Researcher: How does a nanobody grip a mostly helical surface where greasy methionine, leucine and phenylalanine side chains lie beside glutamate and glutamine? That is the problem at this site on EthD, the ethyl tert-butyl ether degradation protein from Novosphingobium.

The target sequence is: MVKMRMIALTTPKPGREQEFHDWYNNCHLPELVNQFGFTQASRWELVAKLMGSDTNPYLAIYEWEAEDPMAFLGQMGEAAQSGKLTQSDAQDFGTCYTAVFQALGEPVLPS

The starting nanobody is: DVQLQASGGGSVQAGGSLRLSCVASQNVFTNTLAGWYRQVPGSQRERVALIAVRGTEYAGSVEGRFTISRDNAKNSIYLQMNNLKPEDSAVYYCRAETFFGYWGQGTQVTVSS

Computed backbone of the complex, before any changes:
């Protein structure tokens, strides 16, 4: 089993933050977890950018394990196209970033 | 806007080969999940092949016969189709996979018995 993460950096449209959070919390996150086979998902708010390019104020992290990561990516793409996800126009899709990563090794813990 | 153009389709006898090309107007294939799909009239588009940073995936019906590849310098992906069968006849579409990604225009492949 390969440990996997998907991250989504997102920005709500101006003046629509509560609508964006309501959709994300009540529809989007649960639907992705239940329909795509993620083991869990969590949401995070930006506290500070420490280095680098501008980034988004909100982060979602989706976690799972896959025996065949490429087969999972194919299935995820099909599920996203199925039309079974509740849509929202409260997100600024022009500035989002979504990507999938696999683990390079075990977590490092404090000594 | 990003434009994807698929080409290389045509007519071929069973057992023959074709190579499809998909050229993007911008660099949308580097590090992305990209792929080829096909559709016969009256059916949904079906996934044929995917390419990611690490690995490829093929539909069972084409595995061993089709090969997807990527050339980042030319903003292109390709589909090498060998040992073609009549059931491979379809309109073939390329896609630069973001979650709601870009589709290319289709190219017709016709395989006769």

Modeller: It has to cover the nonpolar groups while leaving polar ones with partners or water. All structures and outcomes here are computed predictions, and none has been confirmed by experiment. Numbering runs sequentially along each chain, with no antibody scheme.

At the start, the binder's CDR1 loop sets Leu33 against target Leu73, and its CDR2 sets Ala52 and Glu57 against target Met70. Framework Arg47 forms a salt bridge with target Glu78 and a hydrogen bond to the backbone of target Gly74. In CDR3, Arg95 meets target Gln81, and Phe99 meets target Met6 and Met76.

Researcher: Each step is compared with the working design, the best so far. What does p.Thr56Tyr do in CDR2?

Modeller: Computed binding stays about level. Threonine and tyrosine both only graze target Met70, so the ring adds no evident contact and is not kept.

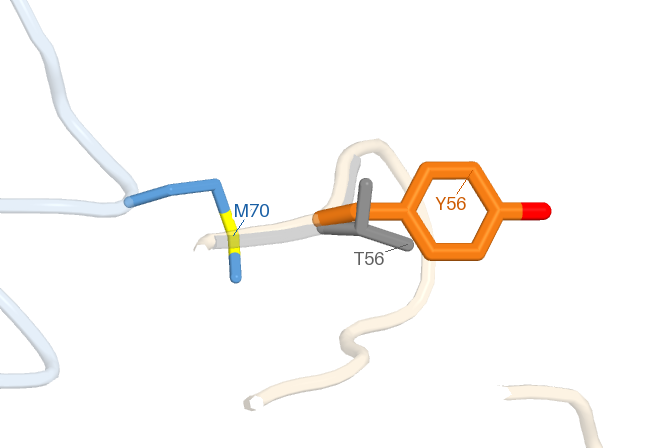
The p.Thr56Tyr site, with the old side chain gray, the new one orange and target Met70 blue. Throughout, dashed lines are the polar contacts of just the one model drawn; the text counts only contacts that most of the models share.

Researcher: And p.Arg95Leu/p.Phe100Met in CDR3?

Modeller: The pair ranks about the same and is set aside. Leu95 loses most of arginine's contact with target Gln81, while Met100 trades faint contacts with target Ala80 and Gln87 for a firmer one with target Phe93. Binder Thr98 gains a backbone hydrogen bond to target Gln81, and binder Phe99 reaches target Ala80. Gains and losses may cancel.

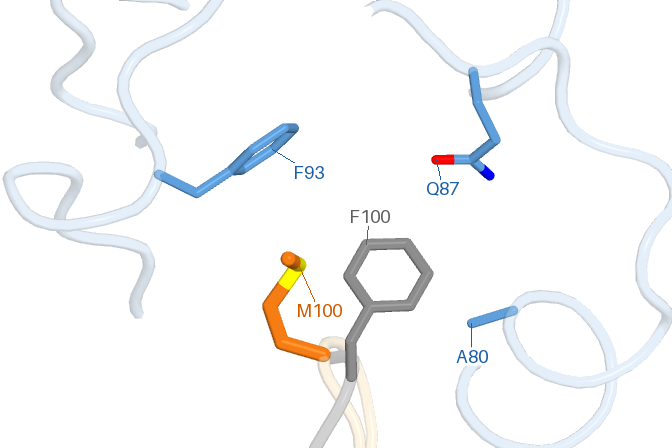
The p.Phe100Met site with target Ala80, Gln87 and Phe93.

Researcher: What about p.Phe99Glu?

Modeller: Computed binding goes down sharply. The variant cannot be placed reliably, so its contacts are unknown. Phenylalanine lies against target Met6 and Met76, and a carboxylate is probably costly to bury in such oily surroundings.

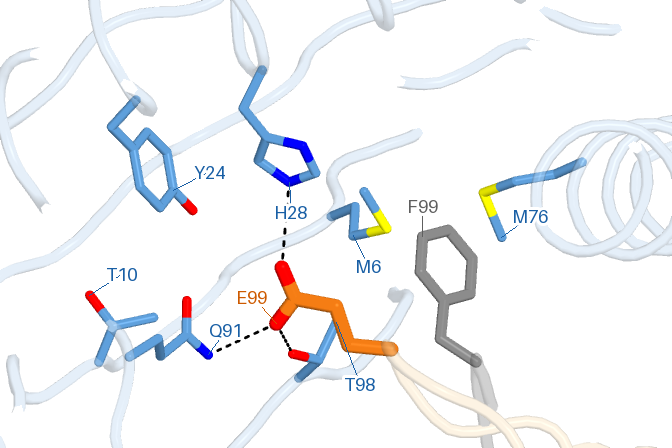
The p.Phe99Glu site with target residues including Met6, His28 and Met76.

Researcher: How does p.Leu50Phe/p.Gly55Arg fare in CDR2?

Modeller: It ranks far worse, with no dependable binding geometry. Both original residues skim target Met70, and Leu50 also brushes target Gly74. Two larger side chains might crowd this patch, but neither can be singled out.

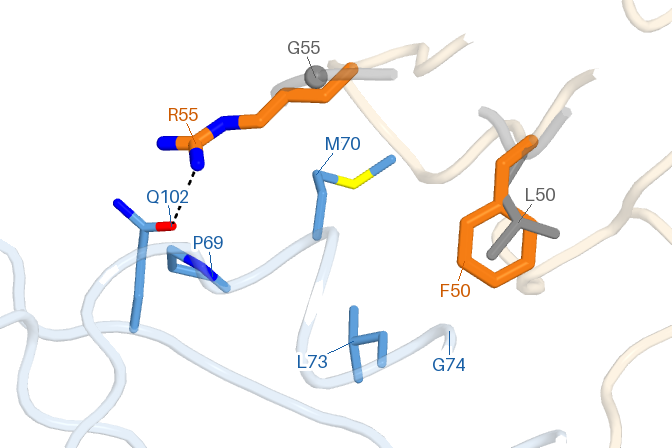
The p.Leu50Phe/p.Gly55Arg sites with target Pro69, Met70, Leu73, Gly74 and Gln102.

Researcher: What happens with p.Glu57Lys/p.Arg95Leu?

Modeller: It is expected to reduce affinity. Lys57 keeps the contact with target Met70 and adds a salt bridge to target Asp68, but Leu95 lets go of target Gln81. The new charge pair apparently fails to offset the costs, so the starting sequence remains the working design.

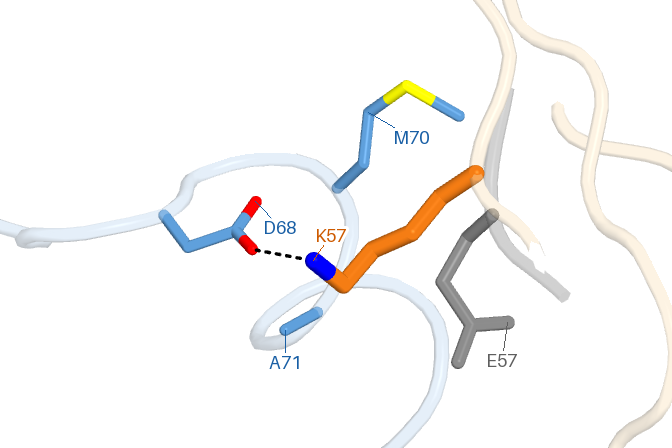
The p.Glu57Lys site with target Asp68, Met70 and Ala71.

Researcher: And p.Glu57Tyr/p.Glu97Tyr, in CDR2 and CDR3?

Modeller: Computed binding goes up, and both mutations enter the working design. Tyr57 covers target Ala71 as well as Met70. Tyr97 lies against target Gly77, whereas the glutamate has no stable partner. Small helical residues leave room for flat rings, which may explain the gain, though the two mutations share the credit. Framework Tyr37 also gains contact and a hydrogen bond with target Glu78, while binder Arg47 loses its hydrogen bond to target Gly74.

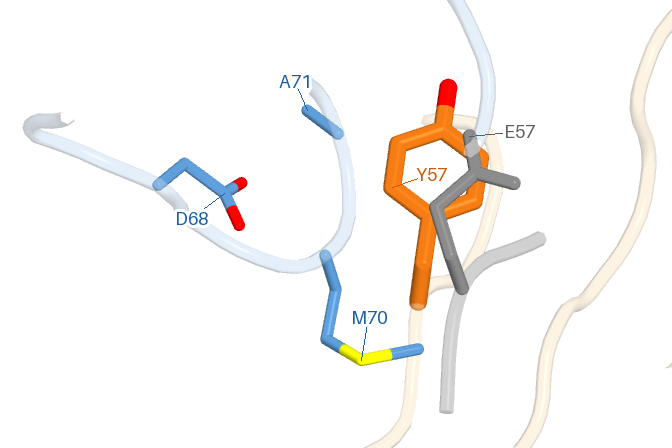
The p.Glu57Tyr site with target Asp68, Met70 and Ala71.

Researcher: What does p.Tyr57His/p.Tyr97His do at those same positions?

Modeller: It ranks worse, so the tyrosines stay. His57 still meets target Met70 and Ala71, but His97 only brushes target Gly74 and Gly77. Binder Arg95 also loses a hydrogen bond to the backbone of target Gly77. The smaller, more polar rings probably cover the helix less well.

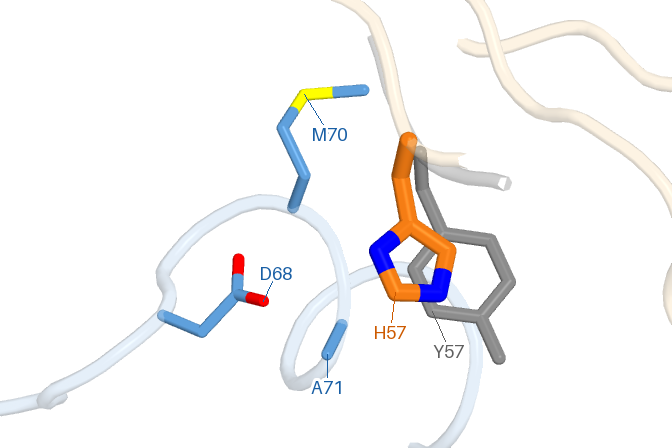
The p.Tyr57His site with target Asp68, Met70 and Ala71.

Researcher: How about p.Leu33Trp/p.Leu50Val, in CDR1 and CDR2?

Modeller: Computed binding falls steeply, and no trustworthy complex emerges. Tryptophan may be too bulky where Leu33 meets target Leu73, and valine may lose Leu50's light contacts with target Met70 and Gly74. This step cannot separate those ideas.

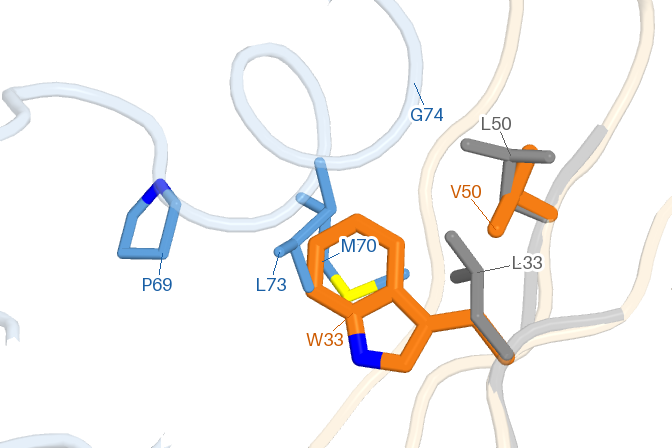
The p.Leu33Trp/p.Leu50Val variant laid onto the earlier design's pose, with target Pro69, Met70, Leu73 and Gly74.

Researcher: And p.Ala52Pro/p.Phe99Leu?

Modeller: This pair ranks far worse, and its placement is uncertain. In the working design, Ala52 rests against target Met70, while Phe99 now only skims target Ala80 and Leu85. Proline could distort CDR2, and leucine removes an aromatic surface, but either explanation is an inference.

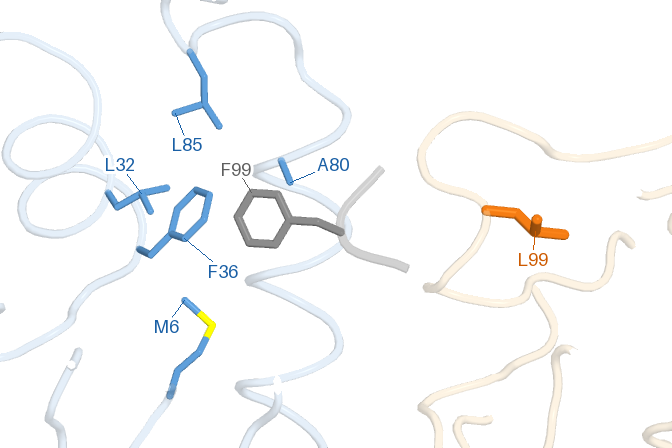
The p.Phe99Leu site, laid onto the earlier design's pose, with target Met6, Leu32, Phe36, Ala80 and Leu85.

Researcher: What comes of p.Leu50Val/p.Tyr57Arg?

Modeller: It is expected to reduce affinity greatly, and there is no reliable structure to inspect. A flexible, charged chain replaces the ring over target Met70 and Ala71, while binder position 50 is shortened nearby. Either change might weaken the nonpolar fit.

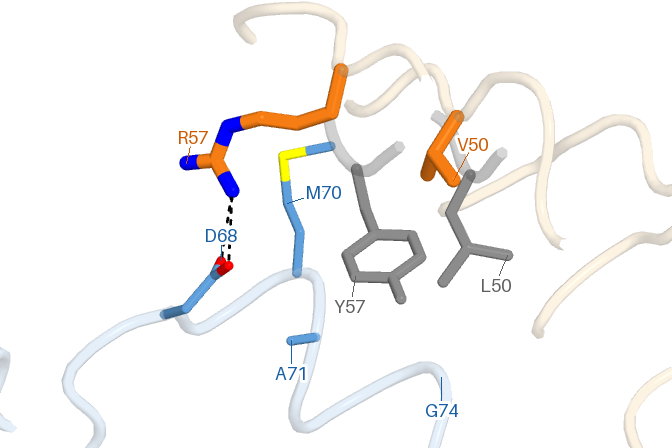
The p.Leu50Val/p.Tyr57Arg sites with target Asp68, Met70, Ala71 and Gly74.

Researcher: What about p.Gly55Gln in CDR2?

Modeller: It ranks better and joins the working design. Glycine hardly reaches target Met70, whereas glutamine lies against it and forms a hydrogen bond to target Gln102, on a strand. This single mutation earns the credit, probably because its methylene groups suit the methionine while its amide finds a polar partner.

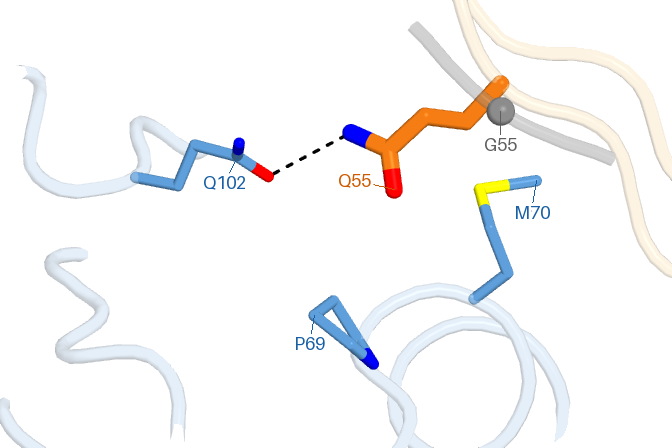
The p.Gly55Gln site with target Pro69, Met70 and Gln102.

Researcher: And p.Arg95Phe/p.Thr98Ser in CDR3?

Modeller: Predicted affinity is essentially unchanged, so neither is kept. Phe95 contacts target Gln81 as arginine does, and Ser98 gives up only glancing contacts with target Gly77 and Gln81. Binder Tyr97 settles more firmly on target Gly77, without a net benefit.

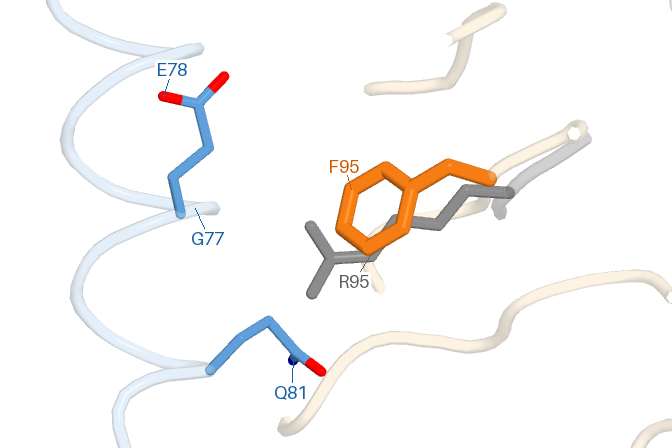
The p.Arg95Phe site with target Gly77, Glu78 and Gln81.

Researcher: How does p.Leu33Met/p.Gln55Leu compare?

Modeller: Computed binding goes down by a large margin. Met33 touches target Met70 as well as Leu73, but binder Tyr57 loses its hold on that methionine. Leu55 keeps contact with target Met70 yet cannot form the hydrogen bond to target Gln102. Either mutation could be responsible.

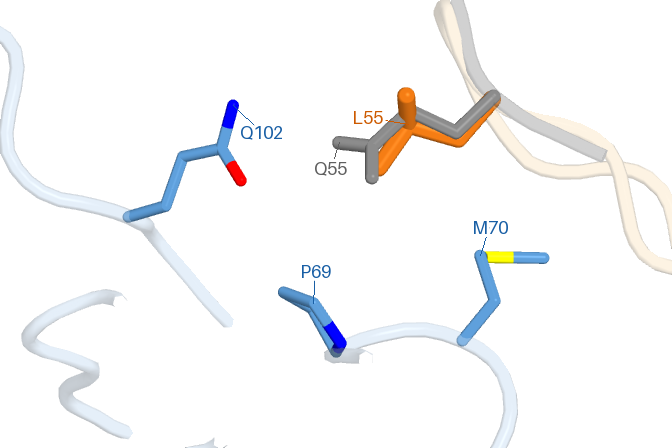
The p.Gln55Leu site with target Pro69, Met70 and Gln102.

Researcher: What does p.Phe100His/p.Gly101Trp do in CDR3?

Modeller: The ranking hardly moves, and the working design stands. His100, like phenylalanine, only grazes target Phe93. Trp101 spreads over target Gly77, Ala80 and Gln81, where glycine merely brushes the last, and binder Tyr97 gains contact with target Gly77. The contacts do not explain why this extra coverage brings no gain.

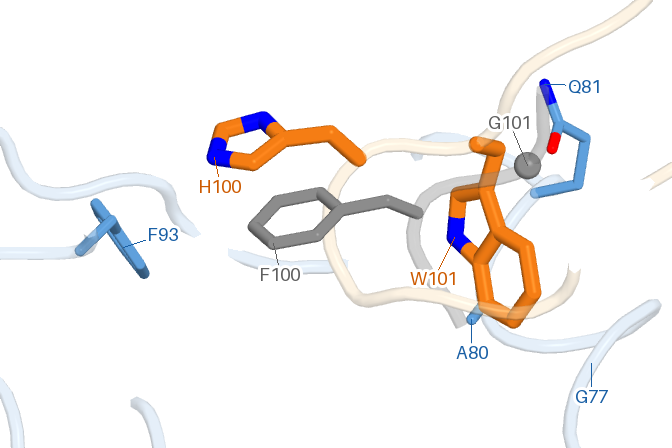
The p.Phe100His/p.Gly101Trp sites with target Gly77, Ala80, Gln81 and Phe93.

Researcher: And p.Thr56Tyr/p.Phe99Trp?

Modeller: The pair is expected to enhance affinity, and both are carried forward. Binder position 56 still only skims target Met70. Phe99, at this stage against target Phe36, Met76 and Ala80, gives way to a tryptophan against target Leu32, Phe36 and Ala80. The broader ring may fill this nonpolar patch better. Since p.Thr56Tyr alone is neutral in the starting design, Trp99 is the likelier cause, although the background differs.

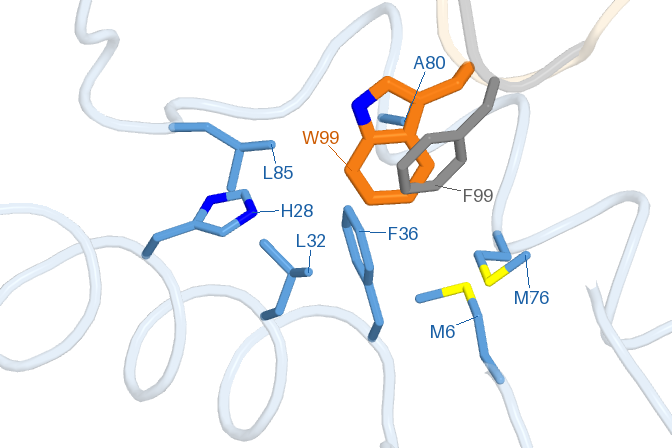
The p.Phe99Trp site with target residues including Leu32, Phe36, Met76 and Ala80.

Researcher: What about p.Leu33Trp by itself?

Modeller: It ranks far worse. Trp33 reaches target Met76 as well as Leu73, and binder Leu50 closes on target Met70, but binder Gln55 loses its hydrogen bond to target Gln102. The bulky ring may shift CDR2 out of its preferred position.

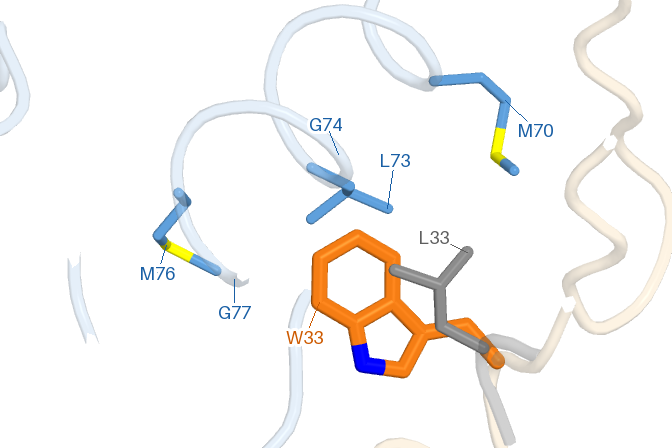
The p.Leu33Trp site with target Met70, Leu73, Gly74, Met76 and Gly77.

Researcher: And p.Leu33Val?

Modeller: Computed binding drops heavily here too, so leucine stays. Valine scarcely reaches target Leu73, and binder Tyr57 loses contact with target Met70. With both larger and smaller replacements disfavored, the position seems to need a particular length and shape.

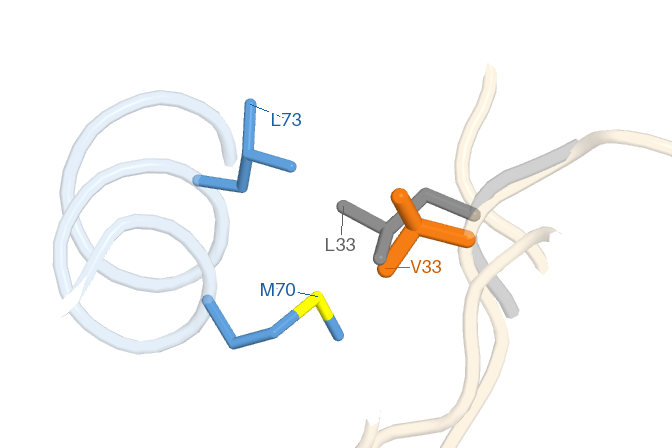
The p.Leu33Val site with target Met70 and Leu73.

Researcher: What does p.Tyr56Trp do?

Modeller: It ranks about level and is not adopted. Tryptophan, like tyrosine and threonine, makes only marginal contact with target Met70, suggesting that this side chain contributes little.

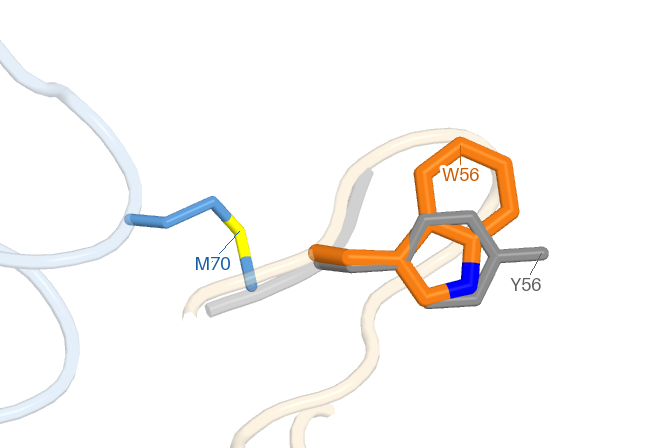
The p.Tyr56Trp site with target Met70.

Researcher: Which design is best overall?

Modeller: The one carrying p.Gly55Gln/p.Thr56Tyr/p.Glu57Tyr/p.Glu97Tyr/p.Phe99Trp. It ranks far better than the start, and its interface is predicted with confidence.

Its sequence is: DVQLQASGGGSVQAGGSLRLSCVASQNVFTNTLAGWYRQVPGSQRERVALIAVRQYYYAGSVEGRFTISRDNAKNSIYLQMNNLKPEDSAVYYCRAYTWFGYWGQGTQVTVSS

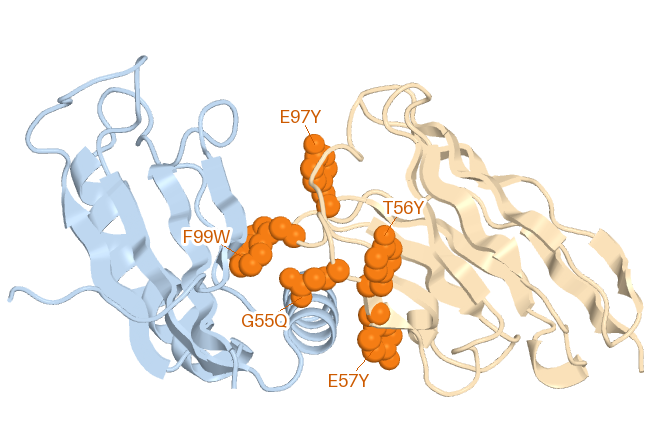
The whole final complex, with the target pale blue, the binder pale orange and side chains that differ from the start as orange spheres.

Researcher: So what does this target want from a binder?

Modeller: The predictions favor closely fitted nonpolar contacts supported by polar links. That means leucine at binder position 33 against target Leu73, and a large aromatic at 99 against target Leu32, Phe36 and Ala80. Around target Met70, they favor binder Ala52, Tyr57 and Gln55, whose amide reaches target Gln102. Binder Tyr97 is favored together with Tyr57, though it is not among the firm contacts in the final complex.

On the polar side, binder Tyr37 and Arg47 hold target Glu78, and binder Arg95 and Trp103 form hydrogen bonds to target Gln81. Binder Arg95 also bonds to the backbone of target Gly77, and binder Phe100 meets target Phe93, but both can be replaced in some pairs at little predicted cost. Binder position 56 is tolerant too.

The predictions argue against tryptophan or valine at binder position 33, glutamate at 99, and histidines at both 57 and 97. Changes at 50, proline at 52, a positive charge at 57, and leucine or arginine at 55 also deserve caution, though each appears only in a pair. Added contact alone does not reliably raise computed binding.